User: The target is the regulator of nucleoside diphosphate kinase from Cyclobacterium.

Target sequence: MIPLIKTSDADAIFSTINELTPEEKTKEVRQLVSEIQHAKKVTDASMPRKVIQLNSYFEAKFEKNEQLIAMTLVLPKAADLEANRLSLFSPLGVALIGYKEGDRVEWPLPVGRRIIQILKVKNPETVPAS

Starting minibinder: SNYIDAALAIYMQISNPKLREIAEKLILGYAELMEKMEESGESEEEKEKAFQKIMKKLKKLAKAQ

Structure prediction before any mutation:
Amino acid sequence: MIPLIKTSDADAIFSTINELTPEEKTKEVRQLVSEIQHAKKVTDASMPRKVIQLNSYFEAKFEKNEQLIAMTLVLPKAADLEANRLSLFSPLGVALIGYKEGDRVEWPLPVGRRIIQILKVKNPETVPAS
Amino acid sequence: SNYIDAALAIYMQISNPKLREIAEKLILGYAELMEKMEESGESEEEKEKAFQKIMKKLKKLAKAQ
């Protein structure tokens, strides 16, 4: 699977990364850079509706666990786990950005590889004018 | 219910590099504890207590960012 990254998101993410100190450029941040560099870049107008992007609400679970993970993906400055706003620079954010509803993402974790299933993606959308 | 995966879900939400190192050690220690508890036939009540302890620690780290 090749992730899809919206060009405006890629710009915002790289701008944020450029402001980091060397210590803040963690293994996860470096992985994110690599993923975006190899991702298919898509204009904002062409971005599919059910792809996880900045400000996406998503629901996910581990393949063998029934408990729901429900979060909104945000840049670090907006992160607040008590409000279910997940930093993109977290392992979960890096793993899921650019993948779509129904995708299964395999990720290495300390106790072995896990499969994360993306169950629902809701993106900000233009409300029809009335 | 998979206790390890629930703990991993919190671990995956931590982005601060120093806190992630601590969280990784907690996850590995918890996995080893659960393996020993399964081998010794510990009750579900004892497994739940261990689970709540690790979840509290991980949630505290997550709140610190």
């Amino acid at each position: 699977m090749i992730p899809l990254i919206k060009t405006s998101d890629a710009d915002a993410i790289f701008s944020t990364i450029n402001e980091l100190t060397p210590e803040e450029k963690t293994k996860e941040v470096r992985q994110l850079v690599s993923e975006i560099q190899h991702a298919k870049k898509v204009t904002d107008a062409s971005m599919p509706r059910k792809v996880i992007q900045l400000n996406s609400y998503f629901e996910a679970k581990f393949e063998k666990n029934e408990q729901l993970i429900a979060m909104t993906l945000v840049l670090p400055k907006a992160a607040d786990l008590e409000a279910n706003r997940l930093s993109l620079f977290s392992p979960l954010g890096v793993a899921l950005i650019g993948y779509k509803e129904g995708d299964r993402v395999e990720w290495p974790l300390p106790v072995g590889r896990r499969i994360i299933q993306i169950l629902k993606v809701k993106n900000p959308e233009t409300v029809p004018a009335s | 219910s998979n206790y390890i995966d629930a703990a991993l879900a919190i671990y995956m939400q931590i982005s601060n590099p120093k806190l992630r190192e601590i969280a990784e050690k907690l996850i590995l220690g918890y996995a080893e504890l659960m393996e020993k508890m399964e081998e010794s036939g510990e009750s579900e009540e004892e497994k739940e207590k261990a689970f709540q302890k690790i979840m509290k620690k991980l949630k505290k780290l997550a709140k610190a960012q």

Expert: All structures and effects discussed here are a structural model's predictions, plausible but not verified by measurement.

User: What does the binder mutation A31L do?

Expert: A31, in the binder's second helix, only grazes target V111. Leucine is predicted to be very damaging, so the starting design remains the incumbent. The larger side chain makes fuller contact with V111, which leaves the loss unexplained.

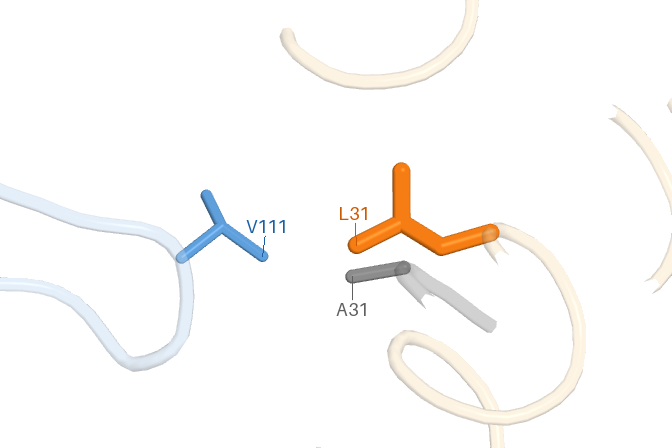
A31L beside target V111, with the old side chain in gray, the new one in orange and the target in blue. Throughout, dashed lines are the polar contacts of just the one model drawn; the text counts only contacts that most of the models share.

User: What about M12Y?

Expert: M12, in the first helix, nestles among target F62, P91, L92, L109 and I116, and its backbone hydrogen-bonds to that of L92. Predicted affinity is far lower with tyrosine. This candidate cannot be placed reliably on the target, perhaps because a rigid ring with a hydroxyl fits the hydrophobic pocket less well than flexible methionine.

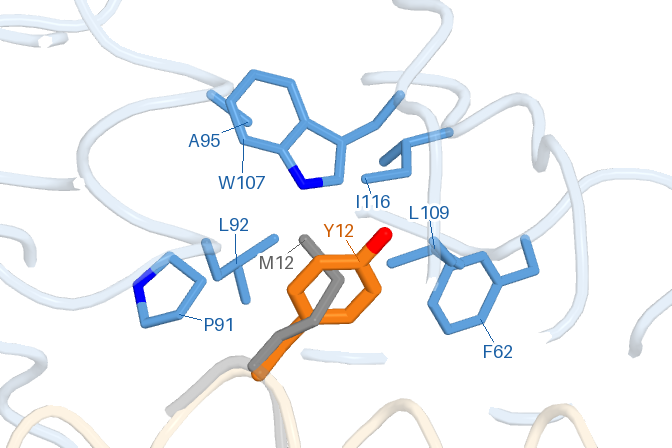
M12Y with target F62, P91, L92, L109 and I116.

User: And L8F, a turn earlier?

Expert: L8 lies against target F62, L109, V111 and R114. Phenylalanine is predicted to be tolerated, with no real gain, so the incumbent stays. The ring touches target L109, P110 and V111, while binder L28 loses contact with P110. One set of nonpolar contacts seems to replace another of similar worth.

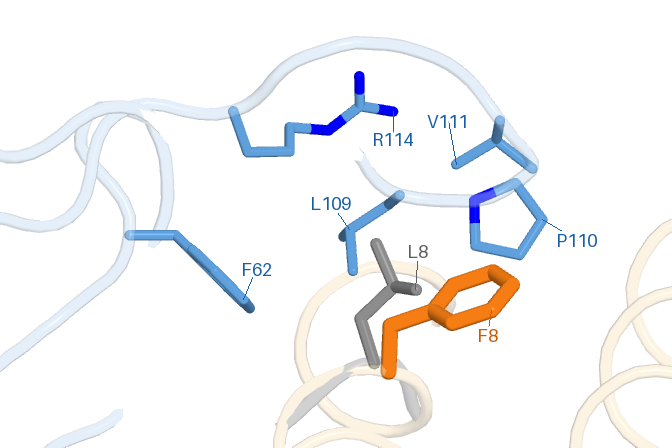
L8F among target F62, L109, P110, V111 and R114.

User: How does M12Q fare?

Expert: This again replaces the methionine in the pocket around target F62 and L92. It is computed to be strongly unfavorable, and no reliable binding arrangement emerges. Glutamine resembles methionine in size and flexibility, so the likely problem is burying a polar amide among hydrophobic side chains.

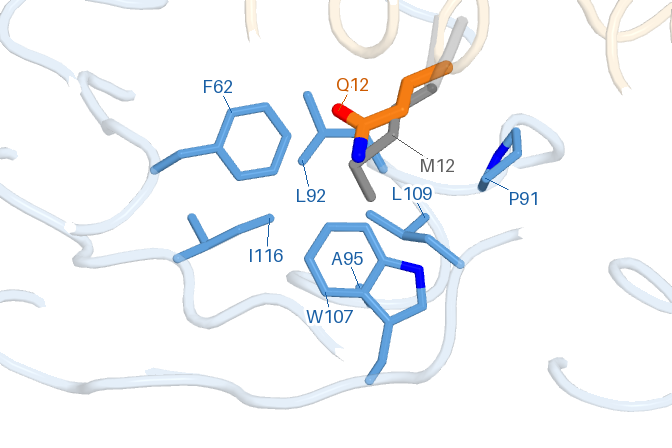
M12Q with target F62, P91, L92, L109 and I116.

User: What happens with S15N?

Expert: S15, in the loop between the binder's helices, touches target S90. Predicted affinity is lower with asparagine. It hydrogen-bonds to target S87 and contacts F89, but leaves S90. A new hydrogen bond need not repay the cost of shedding water and fitting in a larger group.

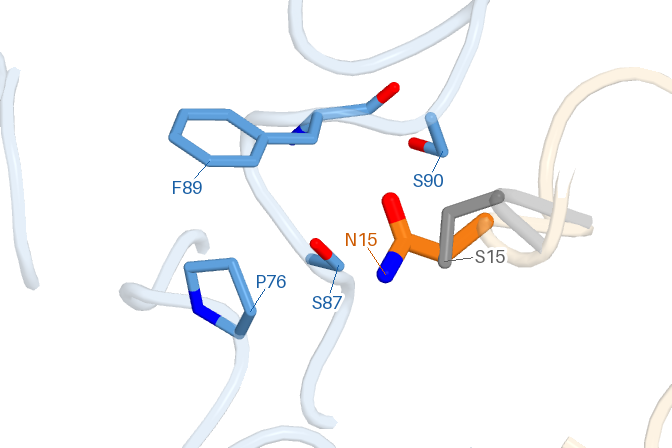
S15N near target S87, F89 and S90.

User: What is the prediction for Q13F?

Expert: Q13, late in the first helix, meets target M71, L81 and L86. The mutation is predicted to be highly damaging. Phenylalanine keeps those neighbors, but binder M12 loses target P91 and I116, and its backbone hydrogen bond moves from L92 to S90. The ring may be levering the methionine out of position.

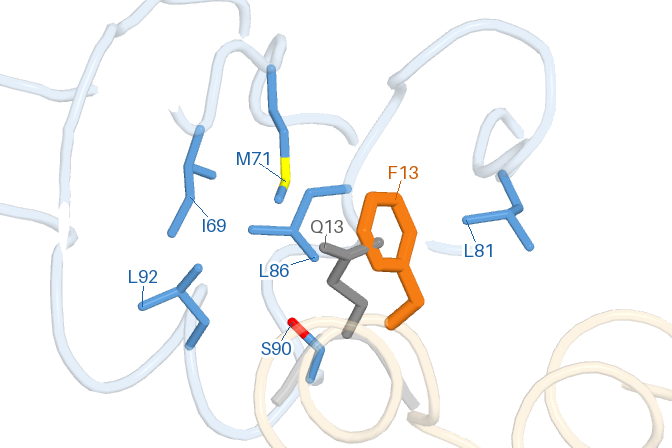
Q13F with target M71, L81, L86, S90 and L92.

User: And N2W, near the amino terminus?

Expert: N2 precedes the first helix and makes a backbone hydrogen bond to target N65. Tryptophan is computed to be unfavorable. That bond persists and the ring finds no new partner, so the contacts offer no clear cause.

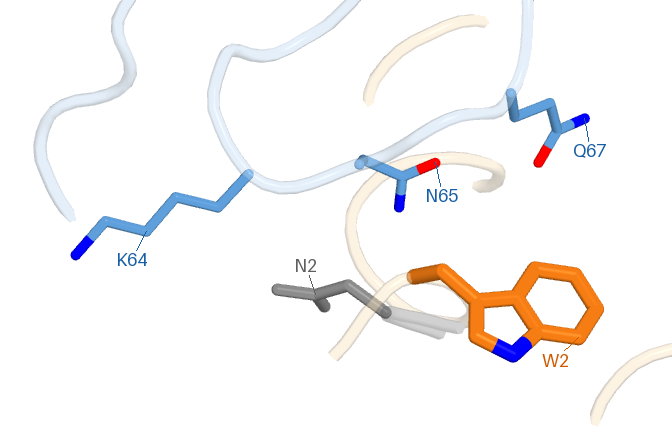
N2W beside target K64, N65 and Q67.

User: What does R20V do?

Expert: R20, in the second helix, forms a salt bridge with target E28 and touches P91. Valine is predicted to be advantageous, and this candidate becomes the incumbent. The salt bridge is gone, leaving only a glancing contact with E28. Possibly the ion pair returns less than it costs to immobilize and partly desolvate a long arginine.

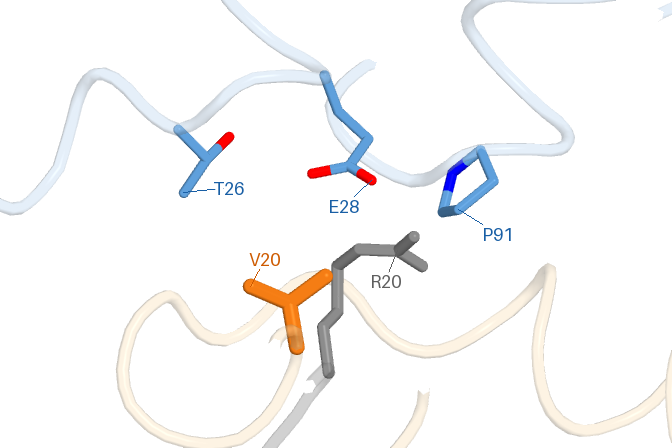
R20V with target T26, E28 and P91.

User: How does L28V do on that background?

Expert: Binder L28, further along the second helix, rests on target P110. Predicted affinity is higher with valine, so the incumbent now carries R20V and L28V. V28 still reaches P110, and binder I27 gains contact with target V111. Meanwhile binder Q13 loses target M71, and binder E24 approaches the like-charged target E28. The shorter side chain may let the helix settle better against the target loop holding P110 and V111.

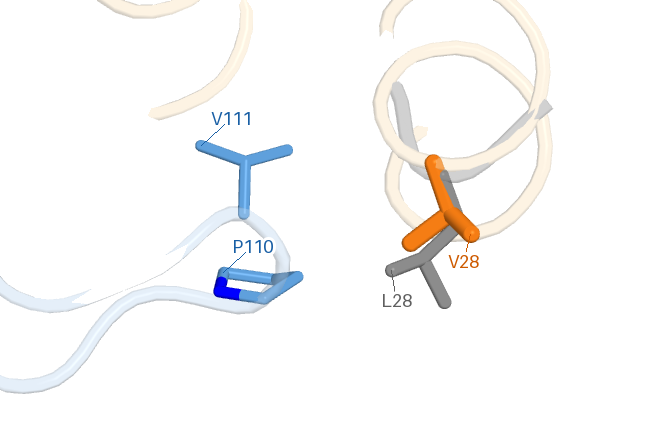
L28V beside target P110 and V111.

User: What about L8E?

Expert: L8 covers target F62, L109 and V111 and also touches R114. Glutamate is computed to be very unfavorable. It forms a salt bridge with R114 but remains against the three hydrophobic residues, and binder I27 loses V111. Since leucine and phenylalanine both suit this site, burying a charge probably costs more than the bridge returns.

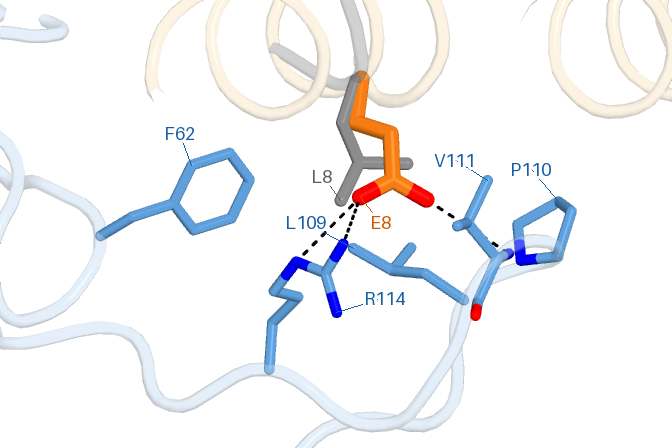
L8E among target F62, L109, V111 and R114.

User: And V20R, restoring the original residue?

Expert: V20 only brushes target T26 and E28. With arginine back, predicted affinity is lower, so valine stays. The salt bridge to E28 and the contact with target P91 return, and binder Q13 regains target M71, but binder Y11 loses P91. Arginine may compete with Y11 for that proline, on top of its own desolvation cost.

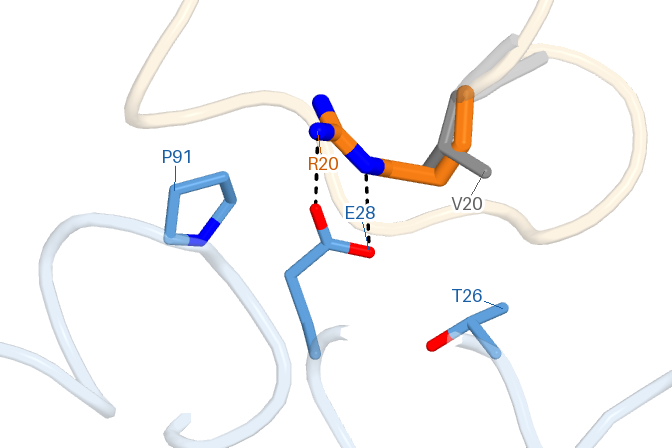
V20R with target T26, E28 and P91.

User: How does D5F compare?

Expert: D5, early in the first helix, contacts target F62 and N65 and forms a salt bridge with R114. Predicted affinity is essentially unchanged, and the incumbent keeps D5. Phenylalanine lies against target F62, K64 and N65, binder N2 gains a hydrogen bond to N65, and binder L8 loses R114. The new contacts plausibly offset the missing ion pair.

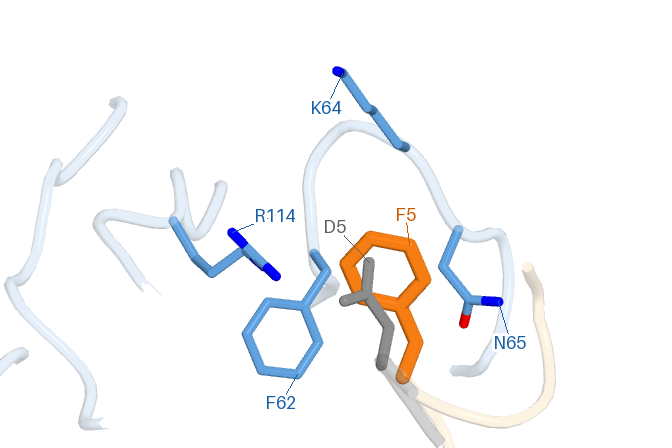
D5F near target F62, K64, N65 and R114.

User: What happens with A9E?

Expert: The methyl group of A9, in the first helix, sits against target I69. The mutation is predicted to be damaging. Glutamate still touches I69, while binder I27 loses target V111. A carboxylate with no compensating charge is probably a poor match for this nonpolar spot.

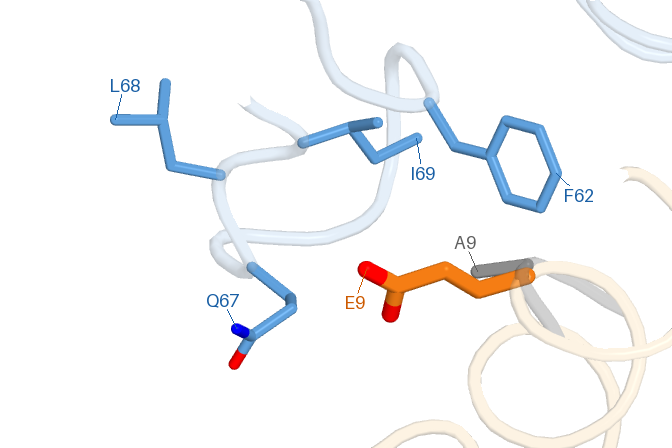
A9E with target F62, Q67, L68 and I69.

User: What about E24P in the binder?

Expert: Binder E24, in the second helix, forms a salt bridge with target K27, touches P110 and lies near the negative E28. Proline is computed to be unfavorable. It keeps P110, and binder V20 gains contact with target T26, but the bridge disappears. That loss may matter, and proline, lacking a backbone amide hydrogen, may also disturb the helix.

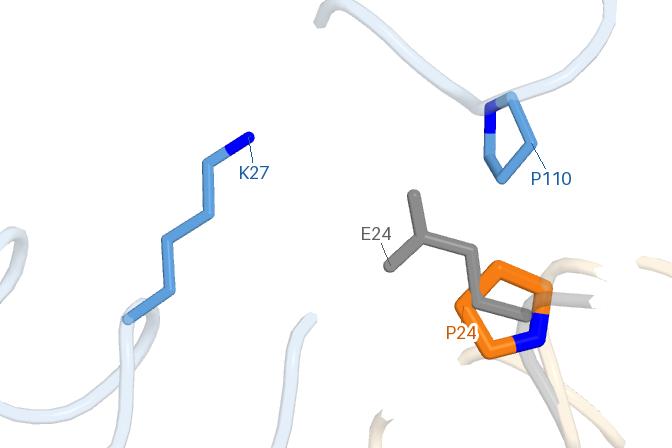
E24P beside target K27 and P110.

User: And S15T?

Expert: The binder's loop serine contacts target S90. Predicted affinity is much lower with threonine, although it retains S90 and adds target F89. Together with the asparagine candidate, this suggests that the loop needs a very small residue here, though the contacts do not explain why one methyl group costs so much.

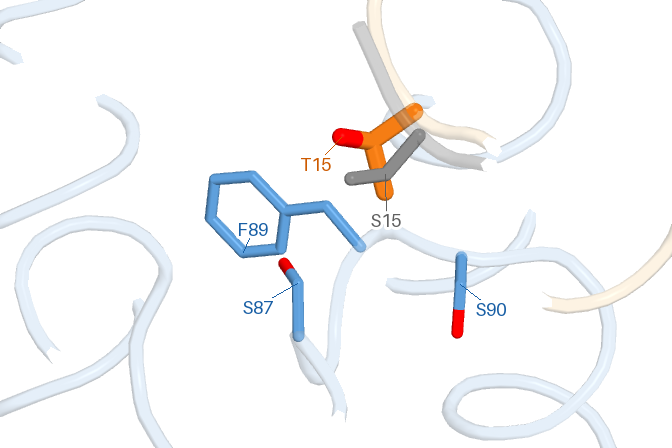
S15T near target S87, F89 and S90.

User: How does E24L fare?

Expert: This replaces the binder glutamate that pairs with target K27 and rests on P110. Leucine is predicted to be severely damaging. It hardly reaches either residue, and the first helix's contacts shift: binder Y11 and M12 gain target W107 but lose P110 and P91 respectively, and binder D5 loses target N65. Leucine suits helices, so the missing salt bridge is a plausible cause shared with the proline candidate.

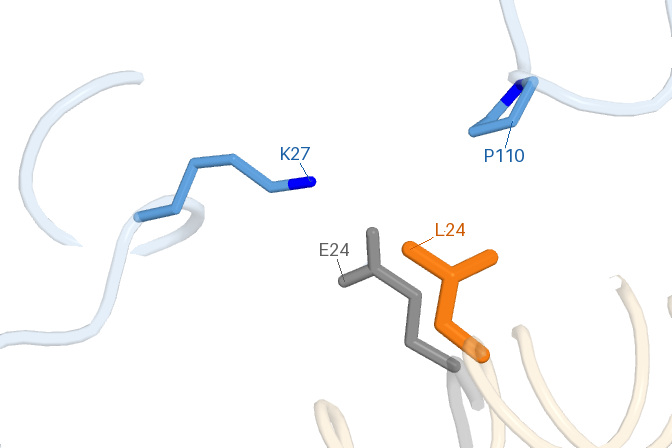
E24L beside target K27 and P110.

User: What does Q13F do now that the incumbent has V20 and V28?

Expert: Here Q13 touches target L81 and L86. The mutation is again computed to be strongly unfavorable. The ring adds target I69 and M71, but binder M12 trades target P91 and L109 for I69 and W107, and binder Y11 loses target P110. On both backgrounds, the ring appears to disturb the neighboring methionine.

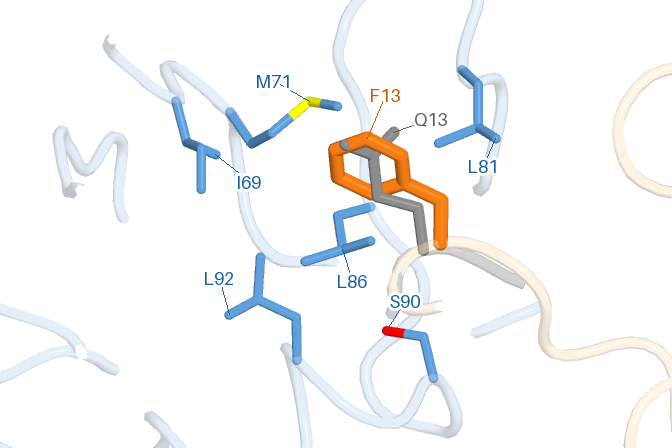
Q13F with target I69, M71, L81 and L86.

User: What is the prediction for A6T?

Expert: A6, in the first helix, makes only faint contact with target N65 and Q67. Threonine is computed to be favorable and joins the incumbent. It hydrogen-bonds to N65, while binder L8 loses contact with target R114. The gain probably comes from a short polar side chain reaching a nearby polar partner.

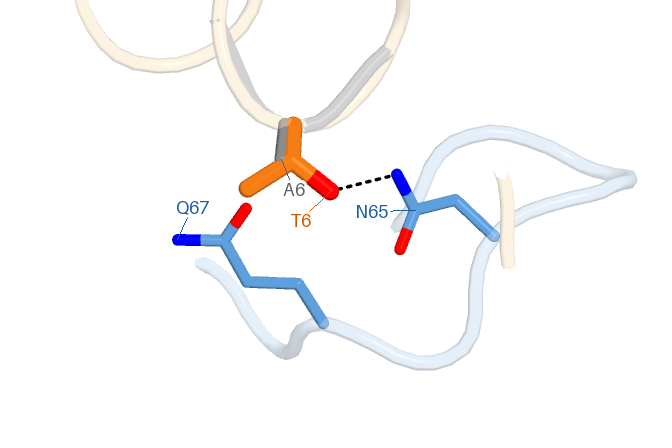
A6T beside target N65 and Q67.

User: Which design is best overall?

Expert: The candidate combining A6T, R20V and L28V, whose predicted affinity is far higher than the starting design's and whose interface is modelled with confidence.

Final sequence: SNYIDTALAIYMQISNPKLVEIAEKLIVGYAELMEKMEESGESEEEKEKAFQKIMKKLKKLAKAQ

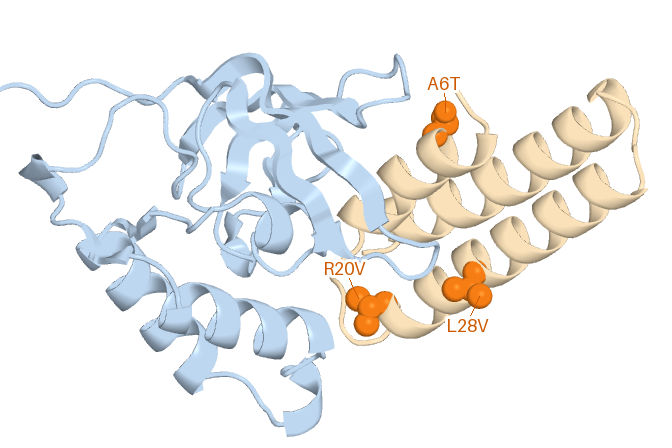
The whole final complex, with the target in pale blue, the binder in pale orange and side chains that differ from the start as orange spheres.

User: So what does this target want from a binder?

Expert: The predictions favor a first helix that seats a flexible, nonpolar M12 among target F62, P91, L92, L109 and I116, with a backbone hydrogen bond to L92. Beside it, they favor leucine or phenylalanine at binder position 8, alanine at 9 against target I69, and threonine at 6 to bond with target N65. Binder position 5 accepts aspartate or phenylalanine, while serine does best of the residues tried at 15.

On the second helix, they favor compact valines at 20 and 28, alanine at 31, and a glutamate at 24 paired with target K27. Salt bridges are not valuable everywhere, since those made from binder positions 8 and 20 come with lower predicted affinity.

The predictions argue against polar-tipped residues at binder position 12, negative charge at 8 or 9, and proline or leucine at 24. They also disfavor the bulkier residues tried at 2, 13, 15 and 31, even where these add contacts.